# An antibody Fv against a bacterial acylphosphatase

The target was an acylphosphatase from Gammaproteobacteria, a small enzyme that hydrolyzes acyl phosphates. The site centered on the helix running from Glu51 to Lys62, flanked by Val24, Glu27 and Leu28 of a second helix and by a strand carrying Ile74.

Target sequence: MKKIQVKVNGKVQGVWFRQSTKQVAQELGIVGYAHNLPDSSVDVVAIGEEESIRQLIHFLEKGPELALVTGITISDYHGAGFTSFTTD

Starting Fv: VH: EVQLVQSGAEVKKPGESLKISCKGSGYKFIRYDMGWVRQMPGKGLEWMGVIQTVTLEARYSPSFQGQVTISADKSISTAYLQWSSLKASDTAMYYCARQKLLWTTNGLDKGLDVWGKGTTVTVSS VL: QSVLTQPPSASGTPGQRVTISCSGSSSNIGRGGVYWYQQLPGTAPKLFIYRNNERPSGVPDRFSGSKSGTSASLAISGLRSEDEADYYCAAWDGSLDELVFGTGTKVTVL

Residues are numbered sequentially along each chain, not by an antibody scheme. Every structure and every effect on binding described here came from computation, not experiment. Each variant was compared with its parent, the best design up to that point.

## CDR-H1 and the start of the central helix

Heavy Arg31→Lys + Asp33→Tyr was predicted to reduce affinity sharply. In the parent, heavy Arg31 formed a salt bridge with target Glu49, packed on Glu51 and hydrogen-bonded to Ser52, while heavy Asp33 hydrogen-bonded to target Gln55 and His58. The variant could not be placed reliably on the target. Lysine kept the charge, so the bulky tyrosine was the likelier culprit, though the pair could not establish that.

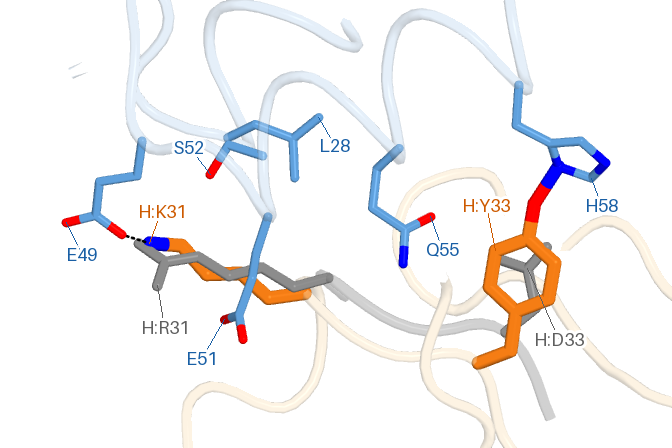
Heavy Arg31→Lys + Asp33→Tyr near target Glu49, Gln55 and His58, with old side chains gray, new ones orange and target residues blue. Throughout, dashed lines are the polar contacts of just the one model drawn; only those that persist from model to model count as bonds in the text.

Relative to the parent, heavy Tyr32→Leu + Leu101→Ile made the modelled interaction neither stronger nor weaker. Heavy Leu32 lay against target Glu51 as the tyrosine had. Heavy Ile101, in CDR-H3, stopped packing on target Arg54 but kept its backbone hydrogen bond to that residue and its contact with His58. Neither change was kept.

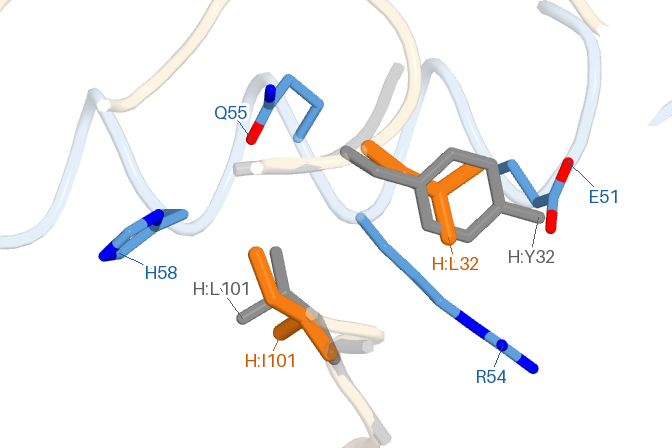
Heavy Tyr32→Leu + Leu101→Ile beside target Glu51, Arg54 and His58.

## CDR-H3 along the central helix

The effect of heavy Leu102→Ile + Leu108→Pro on predicted binding was strongly detrimental. Heavy Leu102 had only grazed target Arg54, whereas heavy Leu108 had rested across target Ile57, His58 and Glu61. No trustworthy complex emerged. Proline is shorter than leucine and constrains the backbone, so it may have both removed packing and distorted the loop.

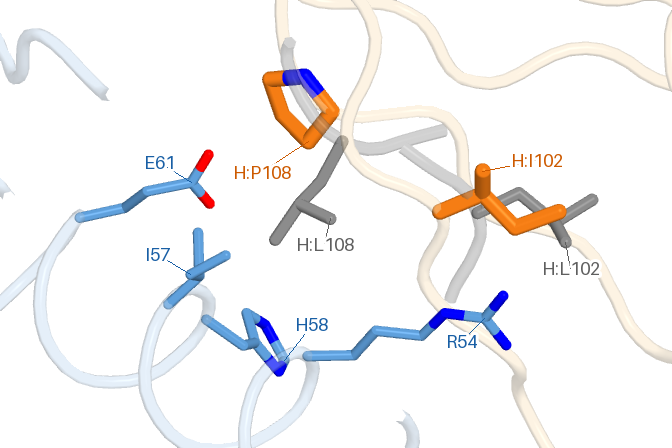
Heavy Leu102→Ile + Leu108→Pro by target Arg54, Ile57, His58 and Glu61.

The heavy Thr55→Glu + Leu108→Ile variant lost much of its predicted affinity. Again the binding mode was left uncertain. Heavy Thr55, in CDR-H2, had packed on target Phe59, an unpromising neighbor for a carboxylate, and isoleucine branches closer to the backbone than the leucine it replaced. Either change could have been responsible.

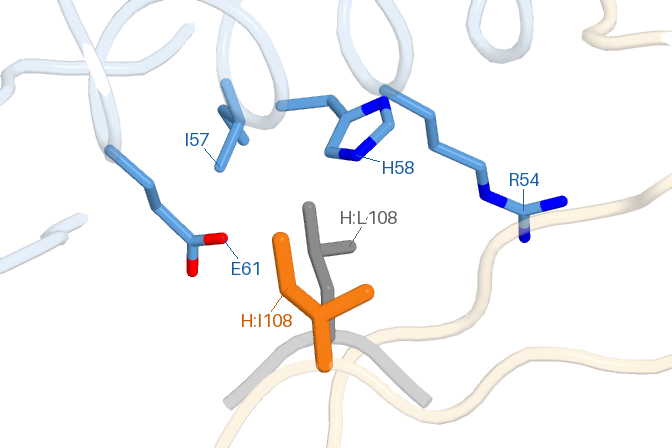
Heavy Leu108→Ile with target Arg54, Ile57, His58 and Glu61.

With heavy Trp103→Phe + Leu108→Tyr, the modelled association deteriorated greatly. Heavy Phe103 kept the tryptophan's contact with target Ile57 and reached Lys2 and Arg54, but left Ile74. Heavy Tyr108 retained target His58 and Glu61 but lost Ile57. Although heavy Lys110 gained a hydrogen bond to target His58, CDR-H2 lost packing on target Glu27, Gln55 and Phe59. Every replacement of heavy Leu108 had accompanied a large setback, suggesting that leucine fitted best, but none was tested alone. The starting design remained the parent.

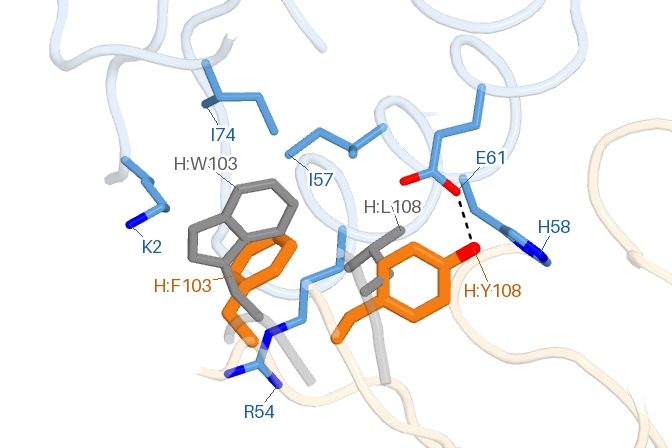
Heavy Trp103→Phe + Leu108→Tyr among target Lys2, Arg54, Ile57, His58, Glu61 and Ile74.

## The surface between the two helices

Heavy Arg31→Phe was computed to enhance affinity. The salt bridge to target Glu49 and the hydrogen bond to Ser52 disappeared, but the ring packed against both residues, stayed on Glu51 and reached Leu28. Exposed salt bridges compete with water and often contribute little, so the added nonpolar contact plausibly outweighed the loss. This variant became the parent.

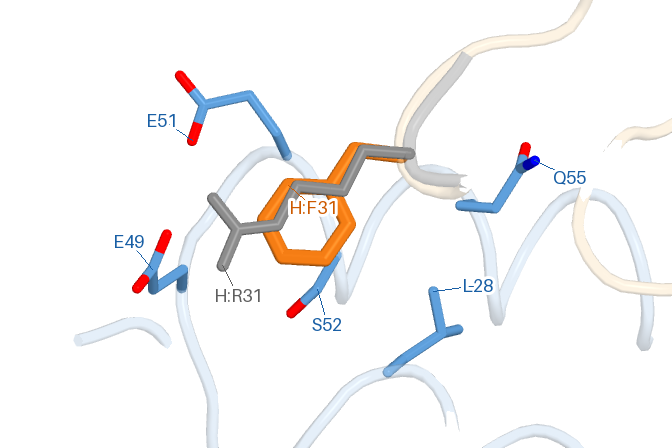
Heavy Arg31→Phe against target Leu28, Glu49, Glu51 and Ser52.

Against this parent, heavy Ile30→Leu + Asp33→Phe made the predicted interaction much weaker. Heavy Ile30 had packed on target Glu27 and Leu28, with its backbone hydrogen-bonded to Gln55. The Fv now shifted, leaving heavy Leu30 just brushing target Glu27, and heavy Phe33 with marginal contacts in place of the hydrogen bonds to target Gln55 and His58. Heavy Val54, Leu101 and Leu108 also lost packing on the central helix. As with tyrosine, a ring at heavy position 33 may have been too large.

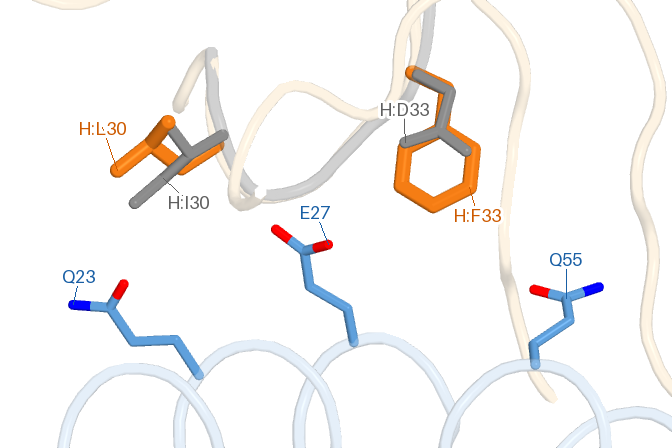
Heavy Ile30→Leu + Asp33→Phe near target Gln23, Glu27 and Gln55, with the old binder laid onto the new pose.

The effect of heavy Val54→Thr on computed binding was detrimental. Valine had nestled among target Val24, Glu27, Leu28 and Gln55. Threonine gained a hydrogen bond to Gln55 but packed only on Leu28. Because the two side chains are nearly the same shape, this partly hydrophobic spot apparently preferred a methyl to a hydroxyl, and valine stayed.

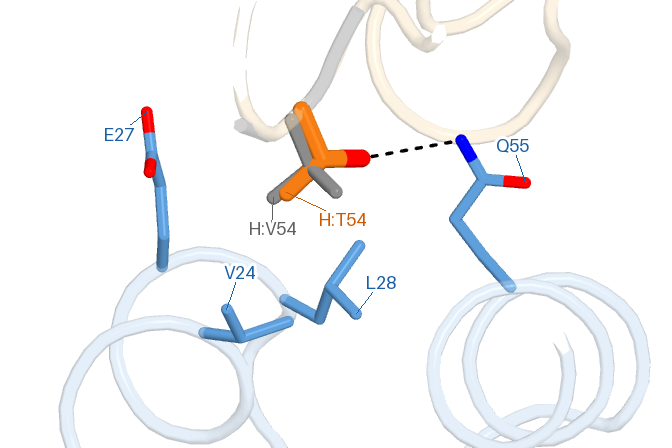
Heavy Val54→Thr among target Val24, Glu27, Leu28 and Gln55.

## Target His58 and the neighboring strand

The heavy Gln52→Leu + Trp103→Ile variant gained predicted affinity. Heavy Gln52 had made only glancing contacts in this parent, whereas leucine packed on target His58. Heavy Trp103 had been packing on target Ile74 alone, while the smaller isoleucine engaged Arg54, Ile57 and Ile74.

Heavy Thr105 also formed a backbone-to-backbone hydrogen bond with target Ile74, and heavy Arg59 reached target His58 and Lys62, though heavy Thr55 left target Phe59. The aliphatic side chains may have let the loops settle closer. Their separate contributions were unknown, and both were carried forward.

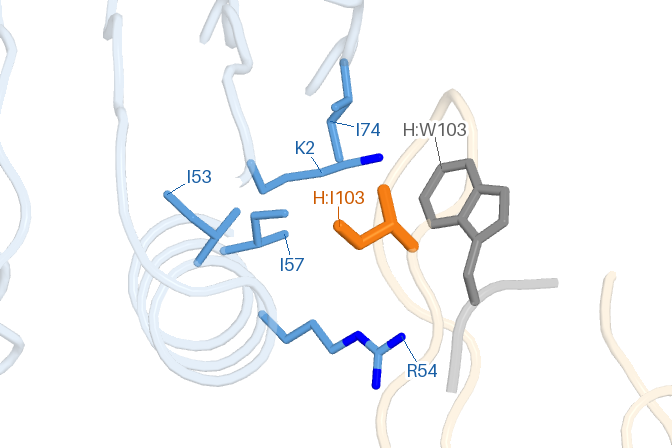
Heavy Trp103→Ile beside target Arg54, Ile57 and Ile74.

With heavy Gly107→Asp, the modelled association seemed to hold. Glycine had scarcely met the target, and aspartate put a negative charge close to target Glu61. Heavy Thr105 lost its bond to target Ile74, but heavy Asn106 bonded to that backbone instead and packed on target Thr73, while heavy Thr55 regained target Phe59. Gains and losses presumably cancelled, and glycine was retained.

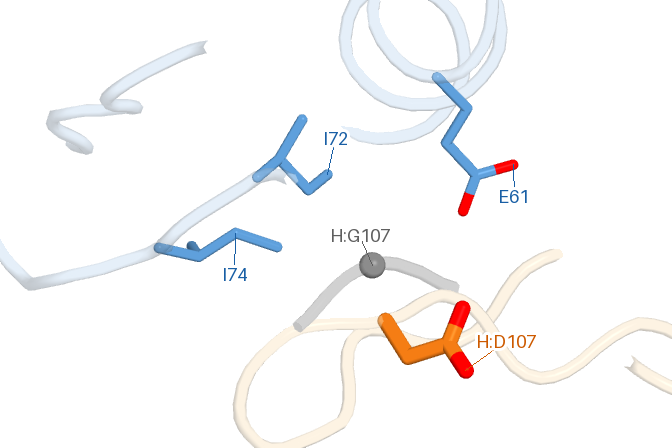
Heavy Gly107→Asp near target Glu61, Ile72 and Ile74.

## CDR-H1 across Glu27, Glu51 and Gln55

Heavy Phe31→Lys + Asp33→Ser came out as affinity-enhancing in the prediction. Lysine gave up the ring's packing on target Leu28 and Ser52, stayed on Glu51 and restored a salt bridge to Glu49. Serine kept the hydrogen bonds to target Gln55 and His58 with a smaller, uncharged side chain that should cost less to bury. Heavy Thr55 returned to target Phe59, and heavy Arg59 bonded to the backbone of target His58 while escaping the like charge of Lys62.

Both changes entered the parent, with the credit undivided. Since heavy Lys31 was acceptable here, the earlier trouble with Arg31→Lys + Asp33→Tyr more probably came from the tyrosine.

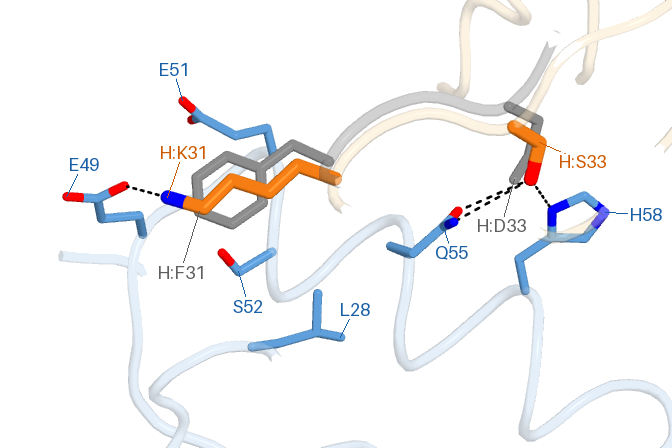
Heavy Phe31→Lys + Asp33→Ser facing target Glu49, Glu51, Gln55 and His58.

Relative to this parent, heavy Ile30→Phe + Tyr32→Lys left the predicted interaction about as strong. Heavy Phe30 kept target Leu28 and the backbone bond to Gln55 but lost Glu27. Heavy Lys32 gained a salt bridge to target Glu51 while approaching the positive Arg54, which may have offset it. Heavy Ser33, Val54 and Thr55 also shed contacts with the central helix. The parent stood.

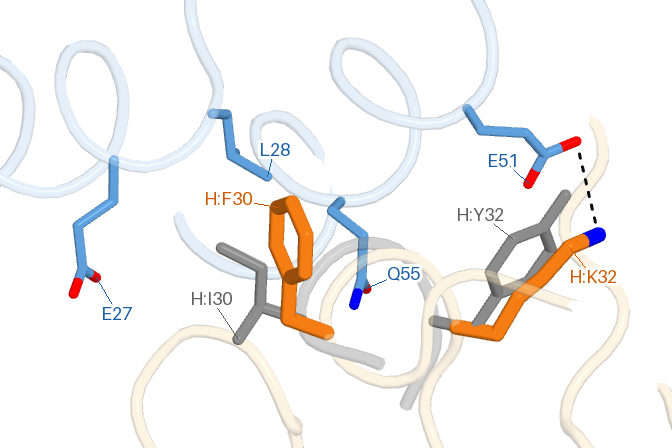
Heavy Ile30→Phe + Tyr32→Lys with target Glu27, Leu28, Glu51 and Gln55.

The effect of heavy Ile30→Leu alone on computed binding was neutral, and it was not kept. Leucine lost target Leu28 but preserved the packing on Glu27 and the backbone bond to Gln55. This pointed to Asp33→Phe as the damaging half of the earlier pair, although the parent had changed since then.

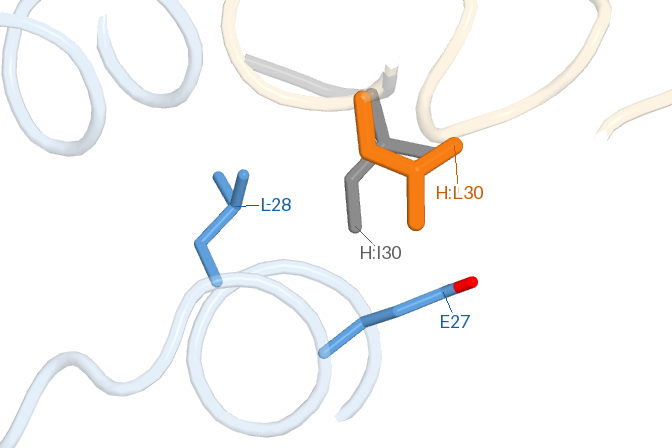
Heavy Ile30→Leu beside target Glu27 and Leu28.

## The rim around Glu61 and Lys62

The heavy Glu57→Gln + light Asp97→Leu variant kept roughly the same predicted affinity. Heavy Glu57 had hardly reached target Gly63, whereas glutamine hydrogen-bonded to its backbone and packed on target Phe59. Light Leu97, in CDR-L3, gave up the aspartate's salt bridge to target Lys62 and found no stable partner. A gain may have masked a loss, or both contacts may have mattered little. Neither change was adopted.

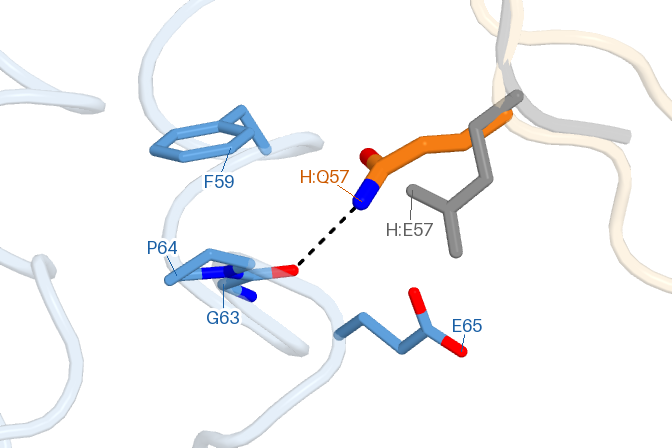
Heavy Glu57→Gln near target Phe59, Gly63, Pro64 and Glu65.

With heavy Ile103→Pro + Lys110→Arg, the modelled association deteriorated severely. Proline kept target Arg54 but lost the hydrophobic Ile57 and Ile74. Arginine preserved the salt bridge to target Glu61 but not the lysine's packing on His58, and heavy Lys100 came close to the like-charged target Arg54. Lost packing and a more constrained CDR-H3 were plausible causes, though the changes were not separated.

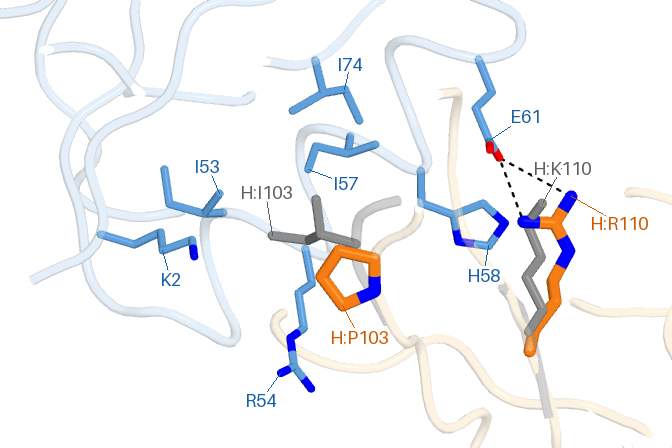
Heavy Ile103→Pro + Lys110→Arg among target Arg54, Ile57, His58, Glu61 and Ile74.

## The resulting interface

The best design overall carried heavy Arg31→Lys + Asp33→Ser + Gln52→Leu + Trp103→Ile. Its interface was modelled with confidence, and its predicted binding was far better than that of the starting Fv.

Final Fv: VH: EVQLVQSGAEVKKPGESLKISCKGSGYKFIKYSMGWVRQMPGKGLEWMGVILTVTLEARYSPSFQGQVTISADKSISTAYLQWSSLKASDTAMYYCARQKLLITTNGLDKGLDVWGKGTTVTVSS VL: QSVLTQPPSASGTPGQRVTISCSGSSSNIGRGGVYWYQQLPGTAPKLFIYRNNERPSGVPDRFSGSKSGTSASLAISGLRSEDEADYYCAAWDGSLDELVFGTGTKVTVL

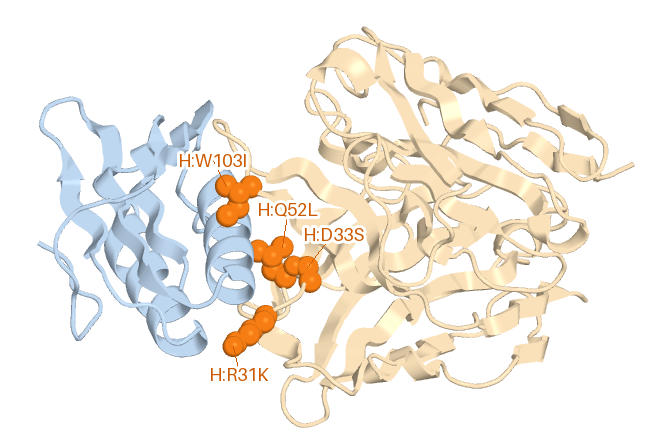
The whole final complex, with the target pale blue, the binder pale orange and side chains that differ from the start as orange spheres.

The predictions favored aliphatic packing along the central helix and on either side of it. Heavy Val54 sat against target Val24 and Leu28, heavy Leu52 on target His58 and Phe59, heavy Ile103 on target Ile57 and Ile74, and heavy Leu108 across target Ile57, His58 and Glu61. They also favored a small polar residue at heavy position 33, bonding to target Gln55 and His58.

Complementary charges ringed this core, with heavy Lys31, Lys74 and Lys110 meeting target Glu49, Glu27 and Glu61, and light Asp97 meeting target Lys62. Salt bridges alone were a poor guide, however, since phenylalanine outperformed arginine at heavy position 31. Heavy positions 30, 32 and 101, which held the target partly through backbone bonds or simple packing, tolerated the substitutions seen in the neutral variants.

The clearest thing to avoid was a polar substitute for heavy Val54. On the less direct evidence of paired changes, the predictions also disfavored aromatic rings at heavy position 33, proline at heavy positions 103 and 108, and replacing heavy Leu108 in general.